# Side-chain replacements in a minibinder against an N-acetyltransferase

The target is an N-acetyltransferase, or possibly one domain of it. Its binding site centres on a helix that presents acidic residues at one end and small or hydrophobic residues further along, flanked by loops and strand residues. The binder is a helical miniprotein of 64 residues.

Target sequence: METAIRQYTEKDLAAVTKIWNEVVAEGNAFPQDTPFTPEEARAFFASQTFTGVAESGGRIVGFYILHPNNAGHCAHIANASYGVSSEARGTGMGERLVRHSLEMCRKHGFVGLQFNAVVSSNTAAIRLYEKLGFVRIGTAKNGYRFKDGHYEDLFLFNKPLI

Starting binder sequence: SEPVPLDMAEAALRVARREAKYVDSPEVERKIEKLEELAKRGAALKEFGAQFRDILITINALLQ

Here is the predicted structure of the unmutated complex.
């Protein structure tokens, strides 16, 4: 199946918001625990350095957001978050989104990409990040609390791009 | 320069306040107060947008 990753535009708002809210509802990846309204999502996605969408067969099946990881003297390292529709999981979409975000990091002048909140049980994401040259640089012990009250660690990953 | 539209300012403030709940930061609260002030005086869209983006980046840096 043909899949393209391209820049988000306002026509994509409803589809991207739906995927964002699916990830939030699952409660196992994003720190956010409250879904966006459409107007909140519009403002949030418009504020990003870049928002990418994955389109397959005319449907939006994934997205990512790209922005500085920190401010000021530290703004040259990017951070990103990725969402894949439940219907498109297991298709290699996550890898394609991460690879595209690395390309866009370079185009936007970022010299590294860092993740601060990778849930320790997300073995698929961890394997992917290691495959793509990210290095685990730290662990926030018990950094994620699931809806049932149990805790897991959050891993920090970093990839230099220069 | 064009002033920020009222509906855009209100949506951005709602996002900032919701994202700020994930951190307990007096610095973020001060930045939100500044964003509120910019909205009240009808600041230029560029100035308002820059402050909003700065708030979101600051919150991201404080998330674990």
């Amino acid at each position: 199946m043909e899949t393209a990753i391209r820049q988000y535009t306002e026509k994509d708002l409803a589809a991207v918001t739906k995927i964002w809210n699916e990830v939030v509802a699952e409660g196992n990846a994003f720190p956010q625990d409250t879904p966006f309204t459409p107007e909140e999502a519009r403002a949030f996605f418009a504020s990003q350095t870049f928002t990418g969408v994955a389109e397959s067969g005319g449907r939006i099946v994934g997205f990512y957001i790209l922005h500085p990881n920190n401010a000021g003297h530290c703004a040259h390292i990017a951070n990103a978050s990725y969402g894949v529709s439940s219907e498109a999981r297991g298709t290699g979409m996550g890898e394609r989104l991460v690879r595209h975000s690395l390309e866009m990091c370079r185009k936007h002048g970022f010299v590294g990409l860092q993740f601060n909140a990778v849930v320790s049980s997300n073995t698929a994401a961890i394997r992917l990040y290691e495959k793509l040259g990210f290095v685990r640089i730290g662990t926030a012990k018990n950094g994620y609390r699931f809806k049932d009250g149990h805790y897991e660690d959050l891993f920090l990953f970093n990839k230099p791009l220069i | 320069s064009e002033p920020v539209p009222l509906d855009m300012a209100e949506a951005a403030l709602r996002v900032a306040r919701r994202e700020a709940k994930y951190v307990d930061s007096p610095e973020v609260e001060r930045k939100i107060e500044k964003l509120e002030e910019l909205a009240k005086r009808g600041a230029a869209l560029k100035e308002f947008g820059a402050q909003f983006r700065d708030i979101l980046i600051t919150i991201n840096a404080l998330l674990q």

In the starting model, binder helix 1 places A11 against target E39 and V15 against target E40 and F44, while its R14 and R18 form salt bridges with target E40. Binder helix 3 sets F52, R53 and L56 along target A43, F44 and S47, and I57 against target P68, N70 and A71.

All structures and outcomes are computed, and none is measured in an experiment. Each variant is made from the working design, the best design up to that point, and compared with it.

## 1. G49→L

Following G49→L, the complex shows improved predicted binding. Glycine at this position in binder helix 3 makes no lasting contact, whereas leucine reaches the methyl group of target A46. The binder also shifts: its M8 now meets target R42 and A43, and its A11 meets target E40. Binder R18 gives up packing against target E40, and hydrogen bonds to target Q32 and the P35 backbone are lost. The new packing appears to outweigh these losses, and L49 is carried forward.

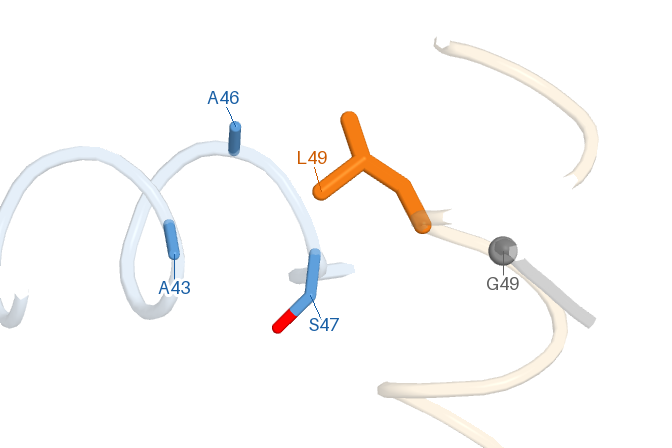
G49→L beside target A43, A46 and S47, with the old residue in gray, the new one in orange and target residues in blue. In every panel, a dashed line is a polar contact in that particular model; some don't hold up in repeat predictions, and the text doesn't count them.

## 2. L49→A

If L49→A is made, the binder is predicted to bind the target less well. Alanine loses contact with target A46, and the contacts that changed on introducing leucine revert. Since alanine also favors helices, the benefit of leucine probably comes from its reach more than from removing a flexible glycine.

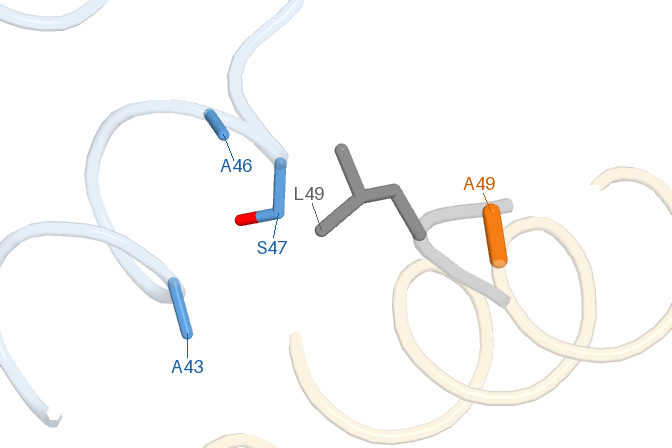
L49→A beside target A43, A46 and S47.

## 3. L49→V

L49→V is expected to lower affinity for the target. Valine is hydrophobic, but it is shorter than leucine and only grazes target A46 and S47. Taken with glycine and alanine, this suggests that a nonpolar side chain here needs enough length to cross the gap. The working design keeps L49.

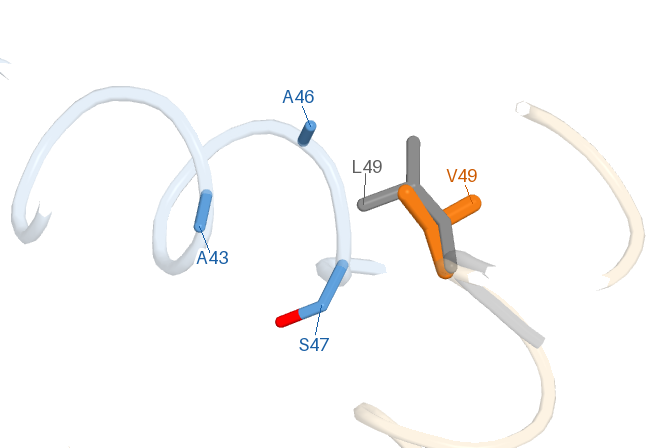
L49→V with target A43, A46 and S47.

## 4. F52→W

The F52→W variant falls far below the working design in predicted binding. Phenylalanine in binder helix 3 rests against target A43 and S47. Tryptophan still touches the serine, but exchanges packing on the alanine for a hydrogen bond to its backbone. The larger ring may fit this surface poorly, at a cost that the added bond does not repay.

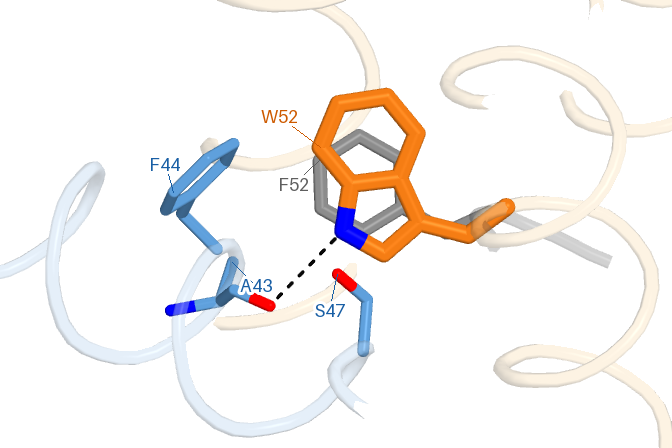
F52→W near target A43, F44 and S47.

## 5. R53→T

The binding prediction for R53→T is essentially no change. In the working design, this helix 3 arginine lies against target S47 and hydrogen-bonds to target T49. Threonine bonds to the backbone of target S47 instead, and binder V15 gains contact with target F36. The exchange of polar contacts seems roughly even, and the replacement is not adopted.

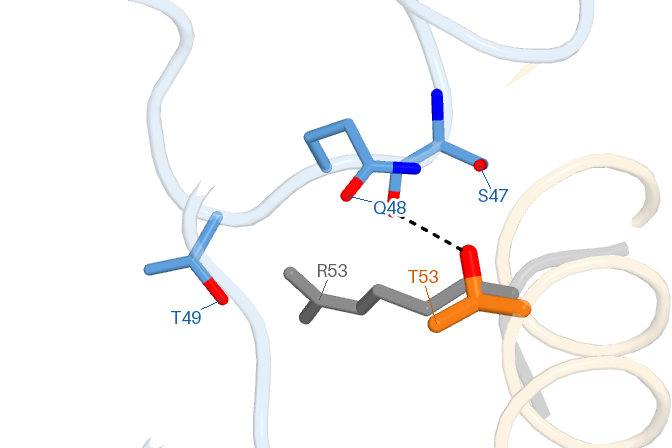
R53→T beside target S47, Q48 and T49.

## 6. R53→V

Following R53→V, the modelled complex shows impaired binding. Valine preserves packing against target S47, but the hydrogen bond to target T49 disappears. Valine resembles threonine in shape while lacking its hydroxyl, so the comparison suggests that this position benefits from a side chain able to hydrogen-bond.

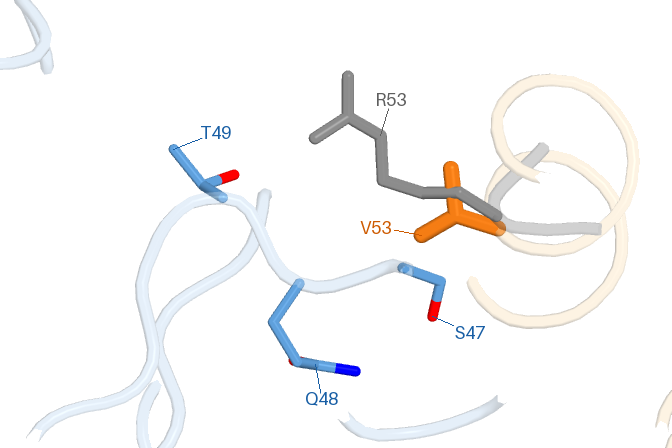
R53→V beside target S47, Q48 and T49.

## 7. A11→T

If A11→T is made, the binder is predicted to bind far worse. Alanine in binder helix 1 sits against target E39 and E40. With threonine, the binder cannot be placed reliably on the target, so its contacts are unknown. A plausible cause is that a branched side chain crowds a point where the helices approach closely.

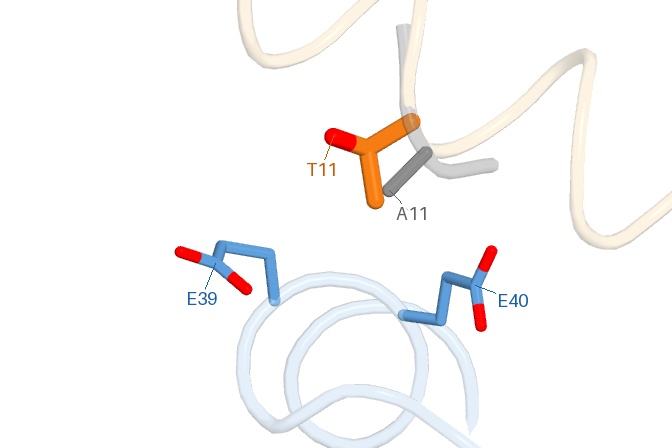
A11→T with target E39 and E40.

## 8. A12→P

A12→P is expected to weaken affinity. Alanine in binder helix 1 only brushes target A43, and proline contacts it more fully. However, the binder shifts, separating its M8 from target R42 and A43 and its A11 from target E40, while gaining contacts with target Q32 and P35. Proline lacks the backbone NH needed for helical hydrogen bonding and may distort this segment.

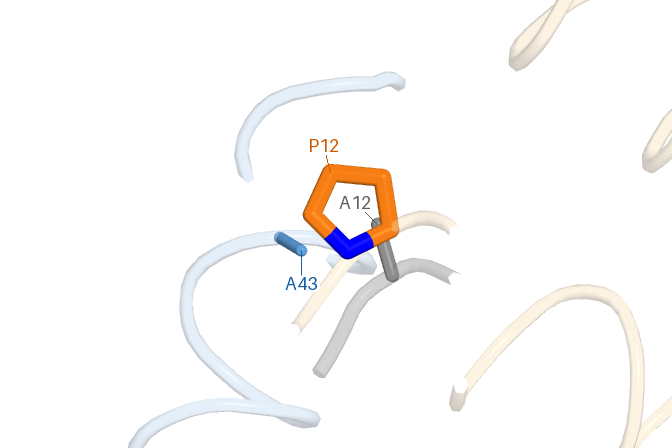
A12→P next to target A43.

## 9. I57→K

In computed binding, I57→K underperforms the working design by a wide margin. Isoleucine in binder helix 3 nestles against target P68, N70 and A71, whereas the lysine variant yields no dependable binding arrangement. The target's proline and alanine offer nonpolar surface, which probably suits a compact hydrophobic side chain better than a flexible, charged one.

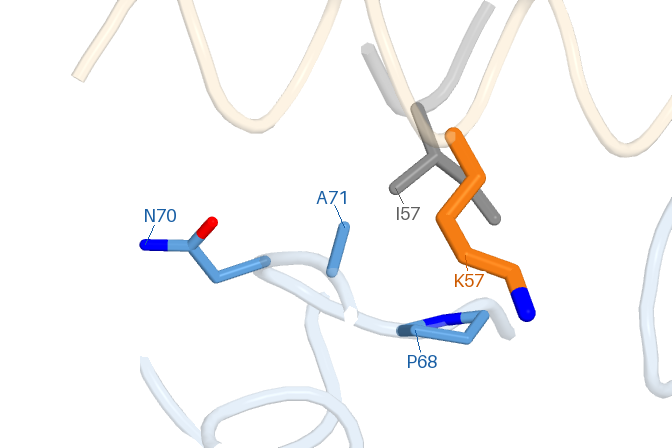
I57→K with target P68, N70 and A71.

## 10. F52→M

The predicted effect of F52→M on binding is a loss. Methionine retains contact with target S47 but not A43. New packing of binder V15 on target F36 and binder A61 on target N70 does not make up the difference. Both replacements at position 52 sacrifice packing on target A43, suggesting that the phenyl ring has a suitable size and shape for this patch.

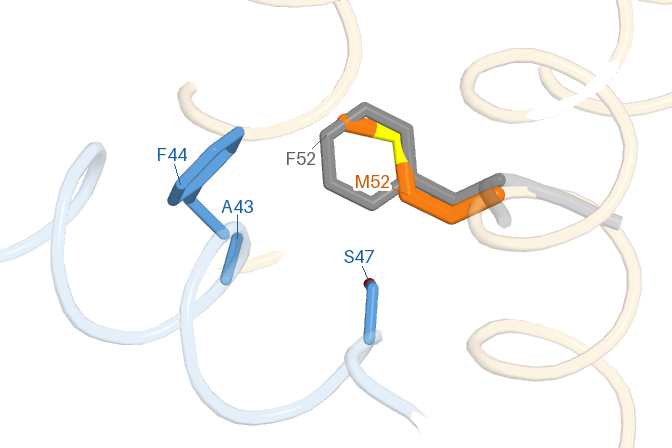
F52→M near target A43, F44 and S47.

## 11. R53→Q

Following R53→Q, the complex shows greatly improved predicted binding. Glutamine keeps the hydrogen bond to target T49 that arginine makes and adds the bond to the target S47 backbone seen with threonine. Its amide can both donate and accept hydrogen bonds, and its length apparently lets it satisfy these partners together. Q53 joins L49 in the working design.

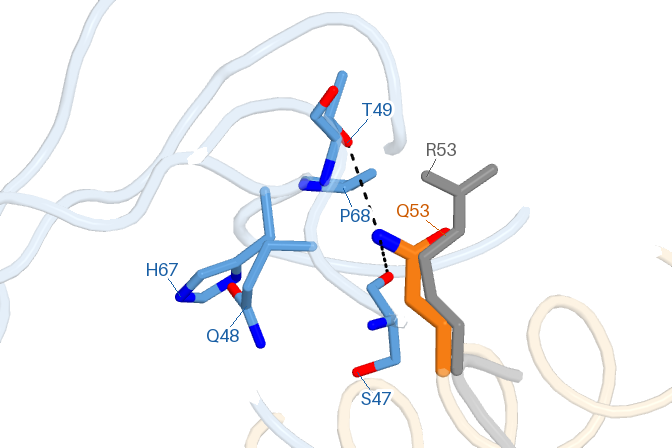
R53→Q among target S47, Q48, T49, H67 and P68.

## 12. M8→Q

With M8→Q, the binder is predicted to bind much less well. Both side chains reach from binder helix 1 to target R42 and A43, although neighboring binder D7 loses its packing against target E39. The contacts alone hardly explain so large an effect. A polar amide may be costly to bury against an alanine and the hydrocarbon portion of an arginine.

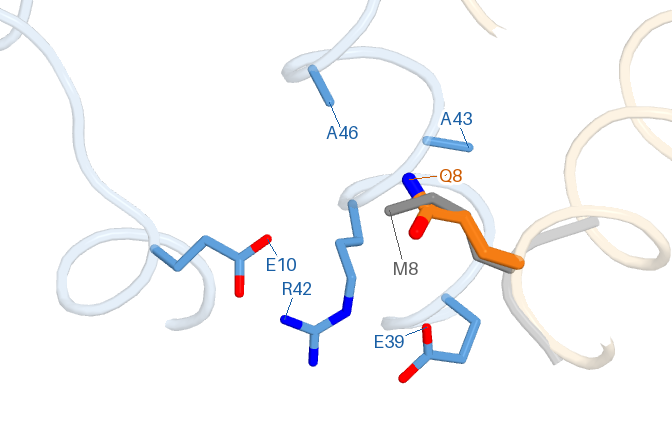
M8→Q among target E10, E39, R42, A43 and A46.

## 13. R18→H

R18→H is expected to reduce affinity. Arginine in binder helix 1 lies against target T34 and forms a salt bridge with target E40. Histidine, shorter and mostly uncharged at neutral pH, loses the bridge and makes only glancing contact with the threonine. Either change could contribute to the decline.

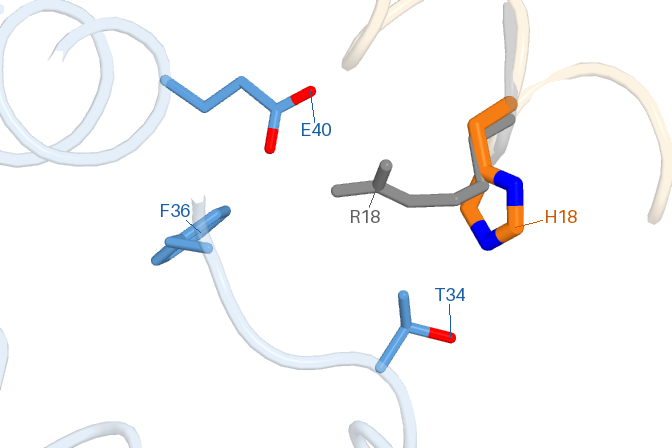
R18→H beside target T34, F36 and E40.

## 14. R18→K

The R18→K variant trails far behind the working design in predicted binding. Lysine preserves the salt bridge with target E40 but loses packing on target T34. Binder D7 also loses contact with target E39, a pairing of like charges. Positive charge alone therefore seems insufficient at position 18, though the contacts do not make clear why lysine fares worse than histidine.

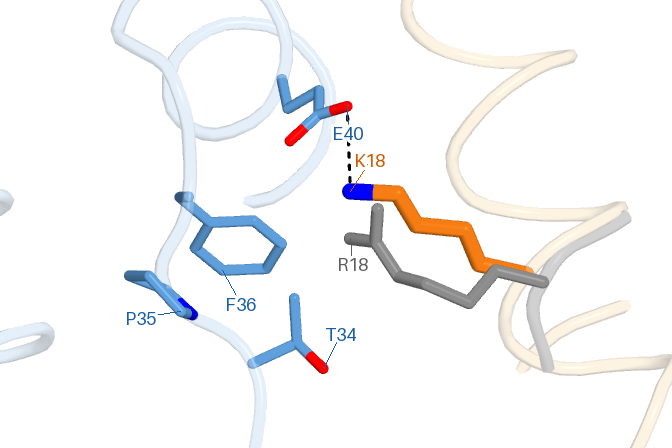
R18→K beside target T34, P35, F36 and E40.

## 15. A11→I

The binding prediction for A11→I is a large loss. Alanine fits against target E39 and E40, but isoleucine, like threonine, leaves the binder without a reliable placement. A polar and a nonpolar branched residue now give the same result, pointing to bulk or shape as the likely problem.

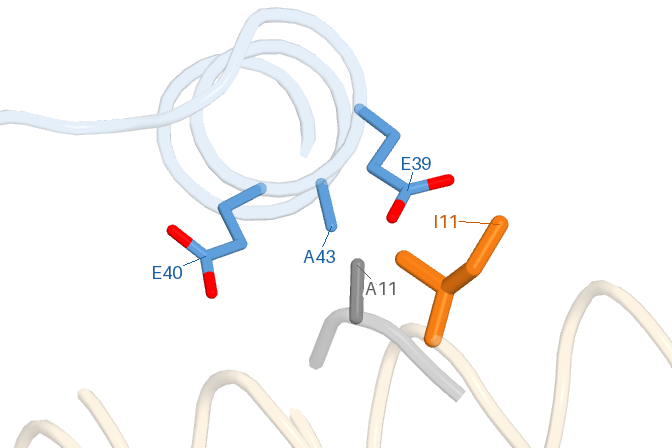
A11→I with target E39, E40 and A43.

## 16. A11→G

Following A11→G, the modelled complex shows improved binding. Glycine itself only skims target E39, E40 and A43, but other binder residues gain contacts. Binder P5 packs against target R42, binder D7 forms a salt bridge with the same arginine, and binder R14 packs against target E40. Removing the methyl group may let the helices settle closer, consistent with the poor results for larger residues. G11 is carried forward with L49 and Q53.

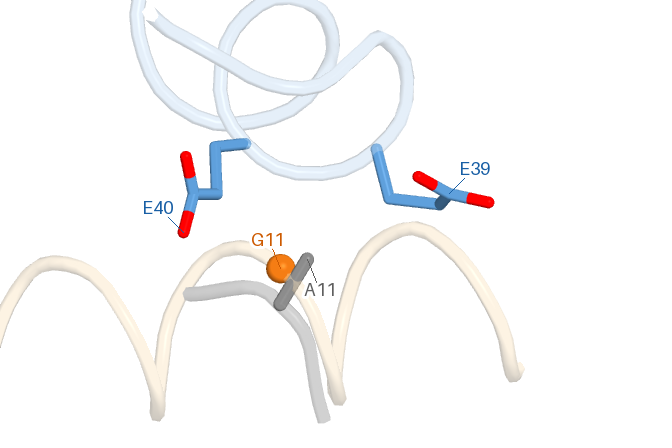
A11→G with target E39 and E40.

## 17. R18→Q

If R18→Q is made, the binder is expected to bind more weakly. Neutral glutamine makes no persistent contact, giving up the salt bridge with target E40 and the packing on target T34. Binder Q64 also separates from target N116. All three replacements at position 18 are consistent with a need for arginine's combination of charge, length and flat packing surface.

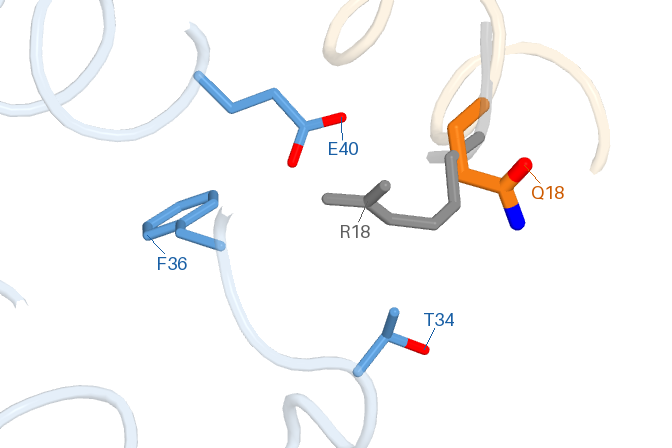
R18→Q beside target T34, F36 and E40.

## 18. I57→V

I57→V is expected to leave affinity about intact. Valine still contacts target P68, N70 and A71, although binder Q64 loses its hydrogen bond to target N116. In contrast to lysine, a slightly smaller hydrophobic residue appears adequate for this patch. With no clear gain, the working design keeps I57.

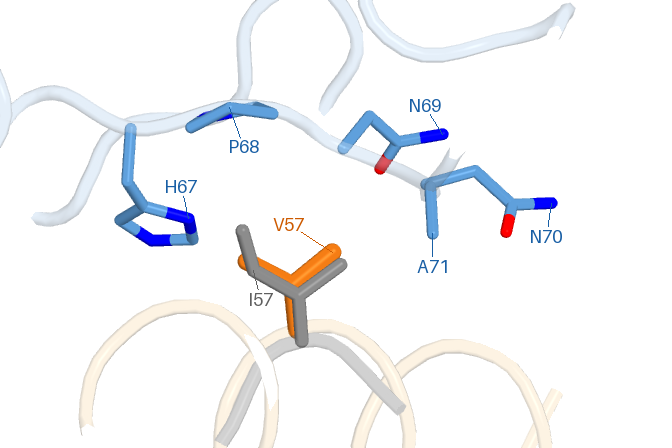
I57→V among target H67, P68, N69, N70 and A71.

## 19. D7→Y

D7→Y greatly underperforms the working design in predicted binding. Aspartate in binder helix 1 touches target E39 and forms a salt bridge with target R42. Tyrosine packs against both but cannot pair with the positive charge. Binder P5 also loses contact with target R42, and binder Q64 loses its hydrogen bond to target N116. Aromatic packing seems a poor substitute for the charge pair, and D7 stays.

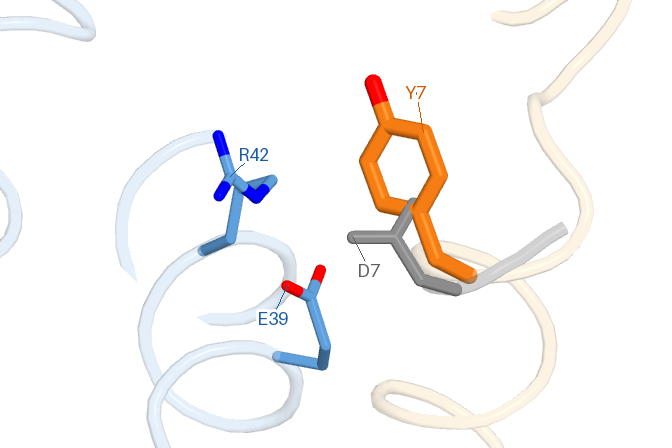
D7→Y beside target E39 and R42.

## The final design and what the target favors

The best design overall carries A11→G + G49→L + R53→Q. Its predicted binding is far better than that of the starting design, and its interface is modelled with confidence.

Final binder sequence: SEPVPLDMAEGALRVARREAKYVDSPEVERKIEKLEELAKRGAALKEFLAQFQDILITINALLQ

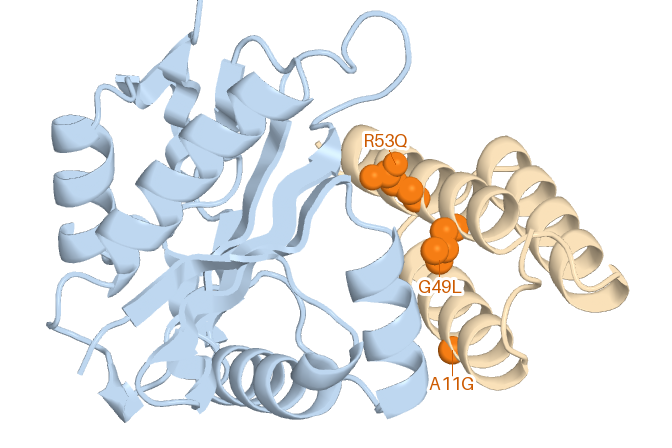
The final complex, with the target in pale blue, the binder in pale orange and the side chains that differ from the start as orange spheres.

On binder helix 1, the predictions favor a close approach and complementary charges. Glycine is preferred at position 11, with D7 paired to target R42 and both R14 and R18 paired to target E40. Arginine at position 18 also packs against target T34. Nonpolar contacts surround these pairs: binder M8 covers target R42 and A43, and binder V15, which is not varied, meets target F36 and E40.

On binder helix 3, they favor well-fitted hydrophobic residues around a hydrogen-bonding glutamine. Leucine at position 49 reaches target A46, phenylalanine at 52 covers target A43 and S47, and glutamine at 53 links the target S47 backbone with target T49. Isoleucine or valine at 57 suits target P68, N70 and A71. Binder P5, L56 and Q64 contact target R42, F44 and N116 respectively, but their preferences are untested.

The predictions disfavor branched bulk at binder position 11, proline at 12, glutamine at 8 and lysine at 57. They also weigh against shortening the side chain at 49, exchanging the phenyl ring at 52 for tryptophan or methionine, removing hydrogen bonding at 53, trading the charge at 7 for tyrosine, and replacing the arginine at 18, even with lysine.